# Edits to a nanobody against a cupin type-1 domain-containing protein

Target, a cupin type-1 domain-containing protein from unclassified Nitrososphaerota: MAGRGASQRARPEYFTGRVRLVEAARAGRGEATRVFDVRFYAGARTKLHSHTGPQVLVATAGSGSLVTYRRAGSRIVRVSRTRLSPGTAAYIPAGQLHTHGSTSAARMFSHIAVNLPARAGRESEAAWYDSDLSTYATRI

Starting nanobody, numbered sequentially along its chain: QVQLVESGGGLVQPGGRLRLSCAASGFTLPIDSMQWYRQSPGTERELVAAINLEIGRTDYGDSVKGRFTISRDNAKTTVYLEMNSLKPEDTATYYCSALVFDNEYWGRGTQVTVSS

The predicted pose of the binder on its target:
């Protein structure tokens, strides 16, 4: 993949387990779309988060899942779980709380992430929650 | 030189116990996970158990859940498979494997035979 950025280990405050990500493409100057190639090793997952713009995930290898949530008062409750296999795509609306990643300690999971612009064409930003083992990243 | 060495296989009666070990050596990068697979003649290799060495998350094949336990010794890069309530259907060659990023490494295997 010509023009890809350097591969780097993802920051542990946003992930559980080993994750490698590379910005695979960026829209031209002044444009807000960003594209990432993300690899989740051996059961790794994102922590709970949302984005200010929509996000598309396209699974490329391995076995993964996307889990969505909603707020119910002071609690976070699960709404859905979708398995992600190579070639499947998922659309995550702006503001949708979710986690995703590998479903197996024996396998990696990879996907392309397309982060679409937020309102007014601004770059999409993530809001992260510090998840614990009882609630989010341990359910794979 | 990367090496995975299985041990602990043998002949055991139905209902018995065995403990397999897999010692990893020669790896220059951290191992992400280690696994046990098994294969009987005429069948495809199947996952028995896996463990992520950093975070401790485990996964099991459906046929062994509740009977087998995978565990690790991170200081020595060794994983174990505790096999309880063994059945004749568990007879197979058991292979250790390790994942380092996208690379997969395999041991030579150890034979487990469950027979009365």
């Amino acid at each position: 993949m010509a023009g890809r950025g350097a591969s780097q280990r993802a920051r542990p405050e946003y992930f559980t387990g080993r994750v490698r990500l590379v910005e695979a493409a960026r829209a031209g100057r002044g444009e807000a779309t960003r594209v990432f190639d993300v690899r989740f090793y051996a059961g790794a997952r994102t922590k709970l988060h949302s984005h200010t713009g929509p996000q598309v995930l396209v699974a490329t290898a391995g076995s993964g899942s996307l889990v969505t949530y909603r707020r119910a008062g002071s609690r976070i409750v699960r709404v859905s779980r979708t398995r992600l296999s190579p070639g499947t795509a998922a659309y995550i609306p702006a503001g949708q709380l979710h986690t995703h990643g590998s479903t197996s300690a024996a396998r990696m999971f990879s996907h392309i992430a397309v982060n679409l612009p937020a309102r007014a064409g601004r770059e999409s930003e993530a809001a992260w929650y510090d998840s614990d083992l009882s609630t989010y990243a341990t359910r794979i | 030189q990367v090496q995975l060495v299985e041990s602990g296989g043998g002949l055991v009666q139905p209902g018995g116990r065995l403990r397999l070990s897999c010692a990893a050596s020669g790896f220059t990068l951290p191992i992400d996970s280690m696994q046990w697979y098994r294969q009987s003649p005429g069948t495809e290799r199947e996952l028995v158990a896996a463990i992520n060495l950093e975070i401790g998350r485990t996964d099991y094949g459906d046929s062994v859940k509740g009977r087998f336990t995978i565990s690790r010794d991170n200081a020595k890069t060794t994983v174990y498979l505790e096999m309880n309530s063994l059945k004749p259907e568990d007879t197979a060659t058991y292979y250790c494997s390790a994942l380092v990023f996208d690379n997969e490494y395999w041991g030579r295997g150890t034979q487990v035979t469950v027979s009365s």

All structures and binding outcomes here were predicted by modelling, not measured.

## Trial 1: glutamine in place of Ser33, glutamate in place of Ile55

The binder's Ser33 hydrogen-bonded to the backbone of target Ala105, and its Ile55 rested against target Thr16. With both replaced, affinity was expected to decrease. No reliable bound structure emerged, and neither edit could be blamed alone. The starting design remained the parent sequence, the one on which edits were tried.

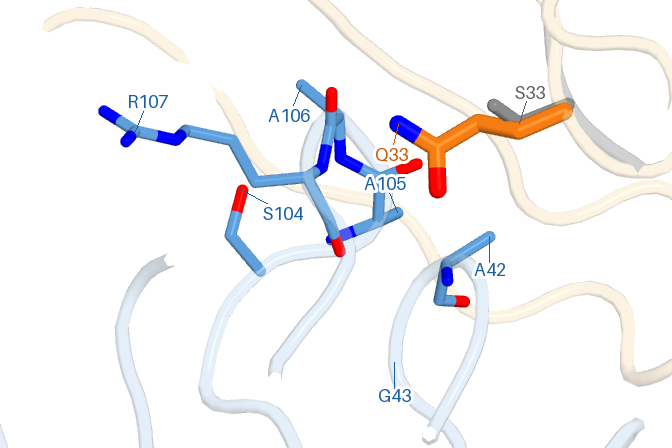
Glutamine (orange) in place of Ser33 (gray), overlaid on the parent's pose, with target Ala42, Ala105 and Ala106 (blue). Dashes in these pictures mark polar contacts in a single prediction; the text counts only contacts that most of the models share.

## Trial 2: threonine in place of Asp32, phenylalanine in place of Leu99

Binder Asp32 formed a salt bridge with target Arg18, while binder Leu99 touched target Ala106. Upon these edits, the complex was predicted to form far less readily. Its geometry was uncertain; the lost charge, the added bulk or both may have been responsible.

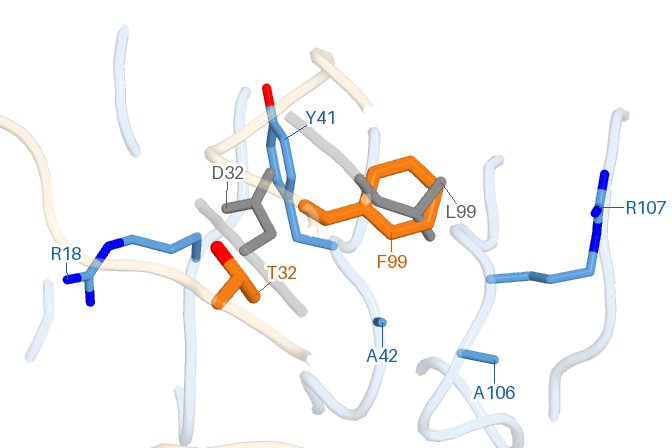
Threonine in place of Asp32 and phenylalanine in place of Leu99, with target Arg18 and Ala106.

## Trial 3: glycine in place of Arg57

Binder Arg57 hydrogen-bonded to the backbone of target Gly43. Glycine here greatly weakened predicted binding. No dependable pose was found, but removing the side chain probably sacrificed contact and loosened the binder's CDR2 loop.

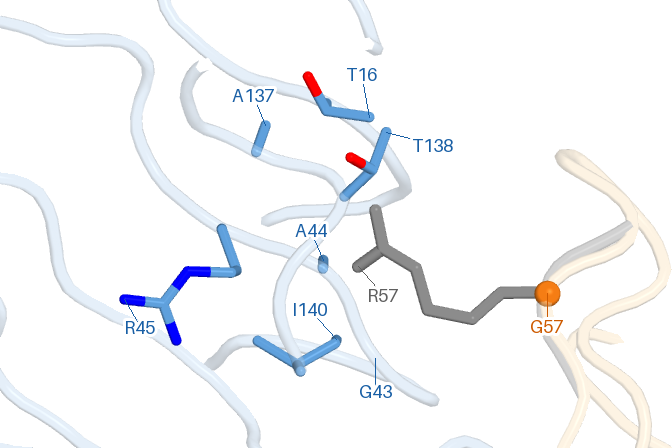
Glycine in place of Arg57, overlaid on the parent's pose, with target Gly43 and Arg45.

## Trial 4: tryptophan in place of Phe101

Phe101, in the binder's CDR3, lay against target Arg18, Arg20 and Tyr41. With tryptophan there, affinity was expected to stay about level, and the edit was not kept. Although binder Asp102 gained a hydrogen bond to target Tyr41, the larger ring touched the same residues and apparently added little.

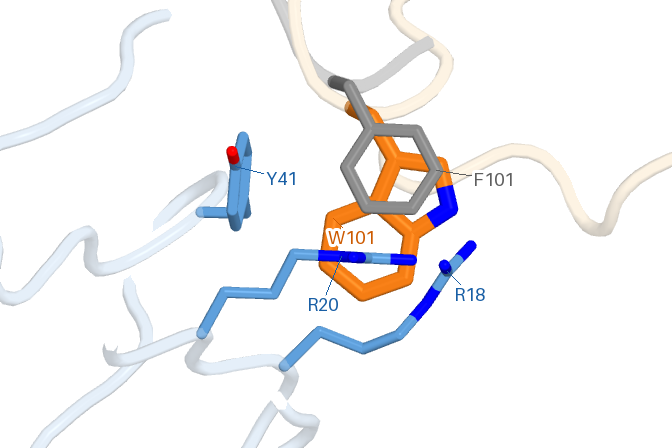
Tryptophan in place of Phe101, with target Arg18, Arg20 and Tyr41.

## Trial 5: glutamate in place of Asp32

Binder Asp32 lay against target Arg18 and paired with its charge. Upon lengthening to glutamate, the modelled complex formed less readily. The new contacts were uncertain, but since the charge was preserved, the salt bridge may have depended on aspartate's shorter reach.

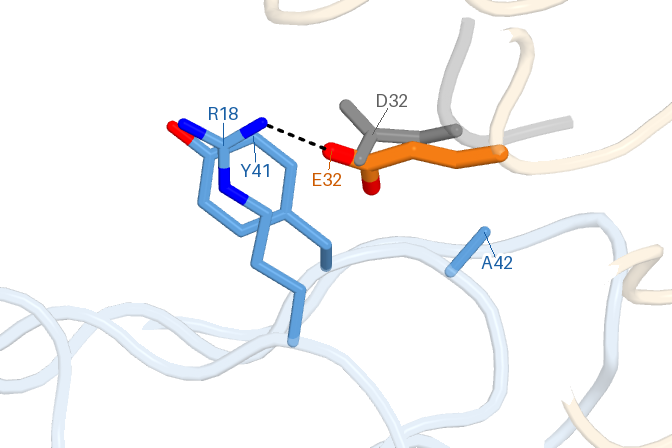
Glutamate in place of Asp32, with target Arg18 and Tyr41.

## Trial 6: glycine in place of Asp102

Binder Asp102 made a salt bridge with Arg39, on a target strand. Glycine at this position weakened computed binding. The variant could not be placed reliably; losing the charge pair was a plausible cause.

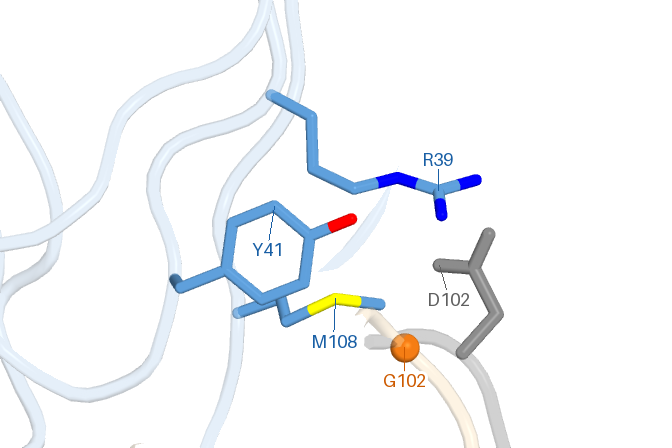
Glycine in place of Asp102, with target Arg39 and Tyr41.

## Trial 7: alanine in place of Asn52

Asn52, in the binder's CDR2, hydrogen-bonded to the backbone of target Ala42. With alanine there, affinity was expected to increase greatly, and the edit entered the parent sequence.

The methyl group nestled against target Ala42 and Ala105. Elsewhere, binder Ile55 reached target Gly43, binder Asp59 met target Ala105, and binder Asp102 hydrogen-bonded to target Tyr41. A small nonpolar group probably suited these alanine-bearing loops better than an amide, letting the surfaces settle together.

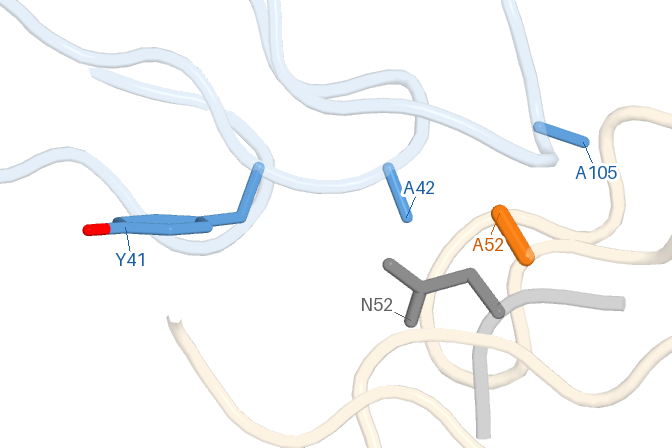
Alanine in place of Asn52, with target Tyr41, Ala42 and Ala105.

## Trial 8: leucine in place of Arg57

Binder Arg57 touched target Gly43 and bonded to its backbone, but lay near the similarly charged target Arg45. Upon the change to leucine, the complex was predicted to form more readily, and the edit was carried forward.

Leucine settled against target Ser104 and Ala105. Binder Gln35 gained a hydrogen bond to the backbone of target Ala106, while binder Asp59 lost its packing against target Ser104. Leucine likely relieved charge repulsion while still supplying the contact surface that glycine lacked.

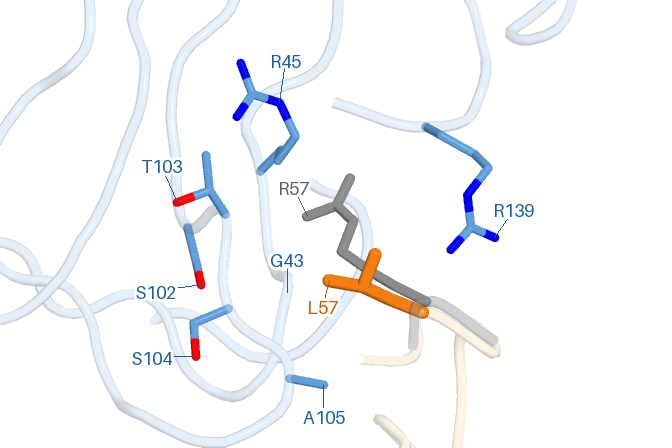
Leucine in place of Arg57, with target Gly43, Arg45, Ser104 and Ala105.

## Trial 9: threonine in place of Pro30, proline in place of Asp32

Both binder residues held target Arg18, Pro30 through a backbone hydrogen bond and Asp32 through its salt bridge; Asp32 now also touched target Tyr41. This pair of edits sharply weakened predicted binding. No trustworthy pose resulted. Proline removed a charge and may have distorted CDR1, though its effect could not be separated from threonine's.

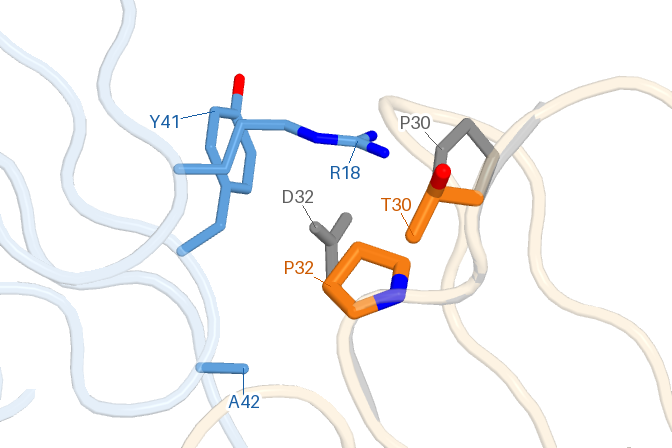
Threonine in place of Pro30 and proline in place of Asp32, overlaid on the parent's pose, with target Arg18 and Tyr41.

## Trial 10: serine in place of Pro30, glutamine in place of Ile55

Binder Pro30 made its backbone hydrogen bond to target Arg18, and binder Ile55 leaned on target Gly43. With both replaced, affinity was expected to increase, and both edits joined the parent sequence.

Serine kept the backbone bond and added a side-chain hydrogen bond to target Arg18. Glutamine lay against target Thr16 and Gly43, hydrogen-bonding to their backbones and that of target Ala42. Its neutral amide seemed well suited to exposed loop backbone, but either edit could have supplied the gain.

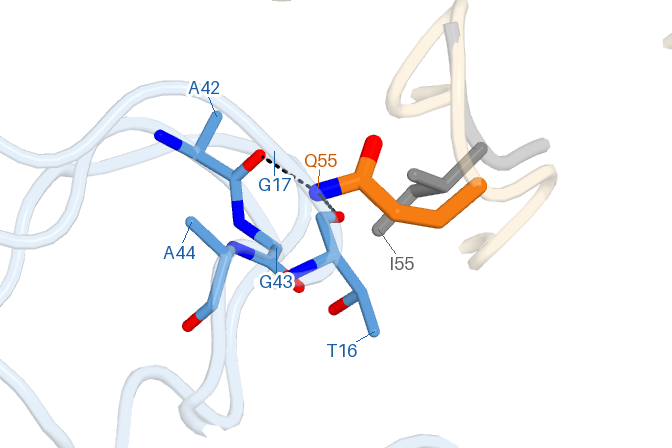
Glutamine in place of Ile55, with target Thr16, Ala42 and Gly43.

## Trial 11: phenylalanine in place of Leu29, glutamate in place of Ser33

Binder Leu29 only grazed target Arg18, while binder Ser33 bonded to the backbone of target Ala105. Upon these edits, the modelled complex formed far less readily. Its arrangement was unresolved. Glutamate may have crowded the target loop, or phenylalanine may have reshaped CDR1.

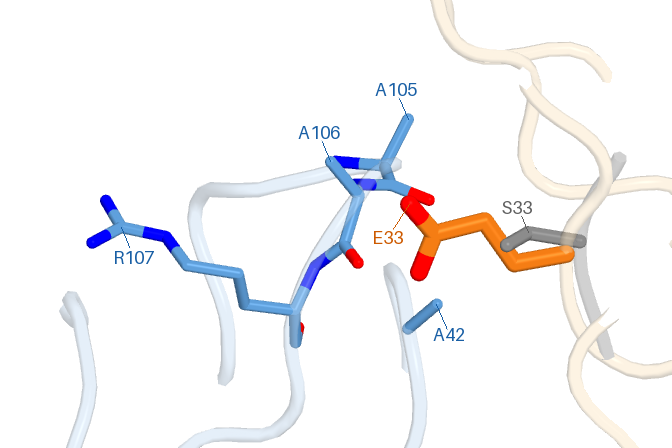
Glutamate in place of Ser33, overlaid on the parent's pose, with target Ala42, Ala105 and Ala106.

## Trial 12: tyrosine in place of Ser33, isoleucine in place of Leu57

Binder Ser33 held the backbone of target Ala105, and binder Leu57 by now touched target Ser104, Ala105 and Ile140. These edits greatly weakened computed binding, and no credible pose emerged. Every larger residue tried at position 33 had fared poorly, suggesting limited room, although each had come with a second edit.

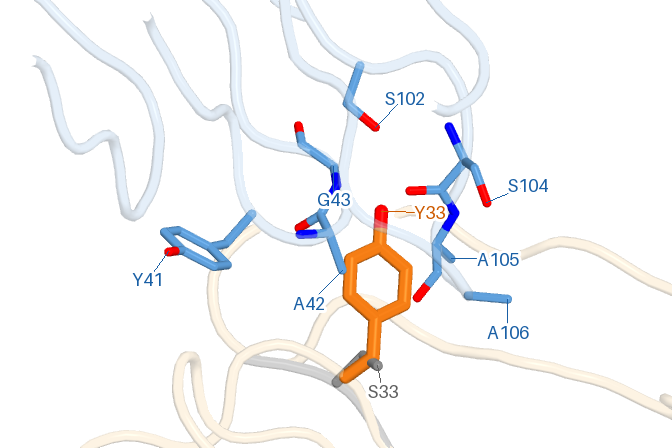
Tyrosine in place of Ser33, overlaid on the parent's pose, with target Tyr41, Ala42 and Ala105.

## Trial 13: valine in place of Ala50

Binder Ala50 sat against target Ala105 and Ala106. With valine there, affinity was expected to fall steeply. Valine touched the same residues, but binder Gln35 lost its hydrogen bond and packing with target Ala106, and binder Leu57 parted from target Ile140. The branched side chain probably propped the surfaces apart.

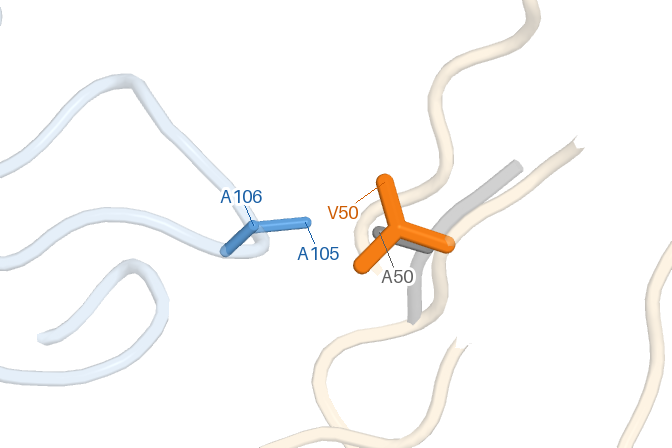
Valine in place of Ala50, with target Ala105 and Ala106.

## Trial 14: leucine in place of Phe101

Binder Phe101 rested on target Arg18 and Tyr41. Upon the change to leucine, the complex was predicted to form about as readily, and the parent sequence kept phenylalanine. Leucine preserved those contacts, suggesting, as tryptophan had, that nonpolar bulk mattered more here than a particular ring.

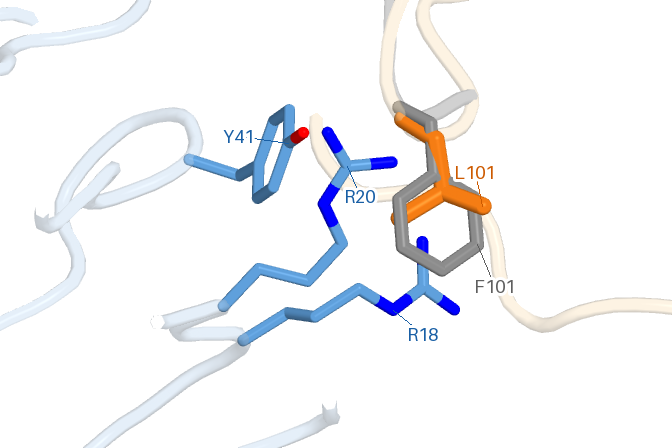
Leucine in place of Phe101, with target Arg18, Arg20 and Tyr41.

## Trial 15: glycine in place of Leu57

Binder Leu57 spanned target Ser104, Ala105 and Ile140. Glycine at this position greatly weakened predicted binding. It merely brushed target Ala105, so lost packing, perhaps with added loop flexibility, was the likely cause.

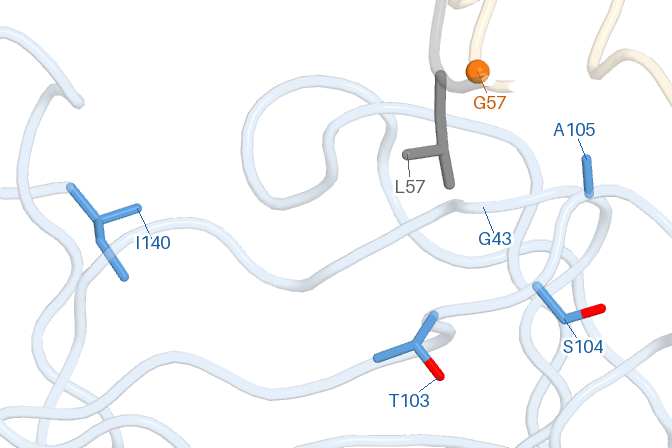
Glycine in place of Leu57, with target Ser104, Ala105 and Ile140.

## What the predictions favored

The best design was that of trial 10, predicted to bind far better than the start. It carried serine in place of Pro30, alanine in place of Asn52, glutamine in place of Ile55 and leucine in place of Arg57.

Final sequence: QVQLVESGGGLVQPGGRLRLSCAASGFTLSIDSMQWYRQSPGTERELVAAIALEQGLTDYGDSVKGRFTISRDNAKTTVYLEMNSLKPEDTATYYCSALVFDNEYWGRGTQVTVSS

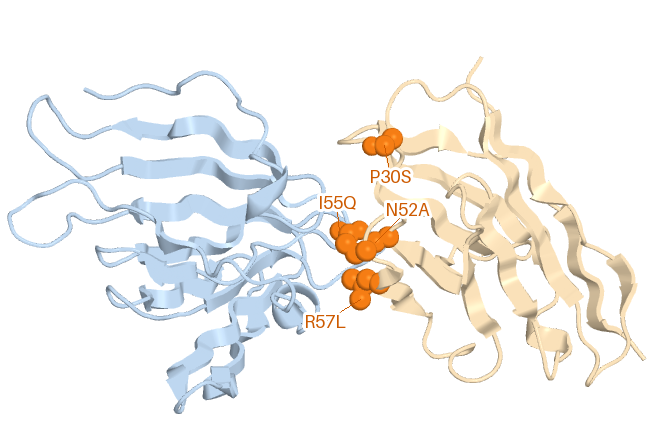
The final complex, with the target pale blue, the binder pale orange and side chains changed from the start as orange spheres.

Against target Arg18 and Arg39, the predictions favored aspartates at binder positions 32 and 102. Binder position 101 accepted phenylalanine, tryptophan or leucine beside target Arg18 and Tyr41. Serine at binder position 30 and glutamine at 55 were favored as a pair, offering hydrogen bonds to target Arg18 and to exposed loop backbone, respectively.

Against the target's Ser104 to Ala106 loop, the predictions favored a close fit: alanines at binder positions 50 and 52 and leucine at 57, with hydrogen bonds from binder Ser33, Gln35 and Asp59. They argued against lengthening the binder's acid at 32, adding bulk at 50, placing glycine at 57 or 102 and, less certainly, enlarging Ser33.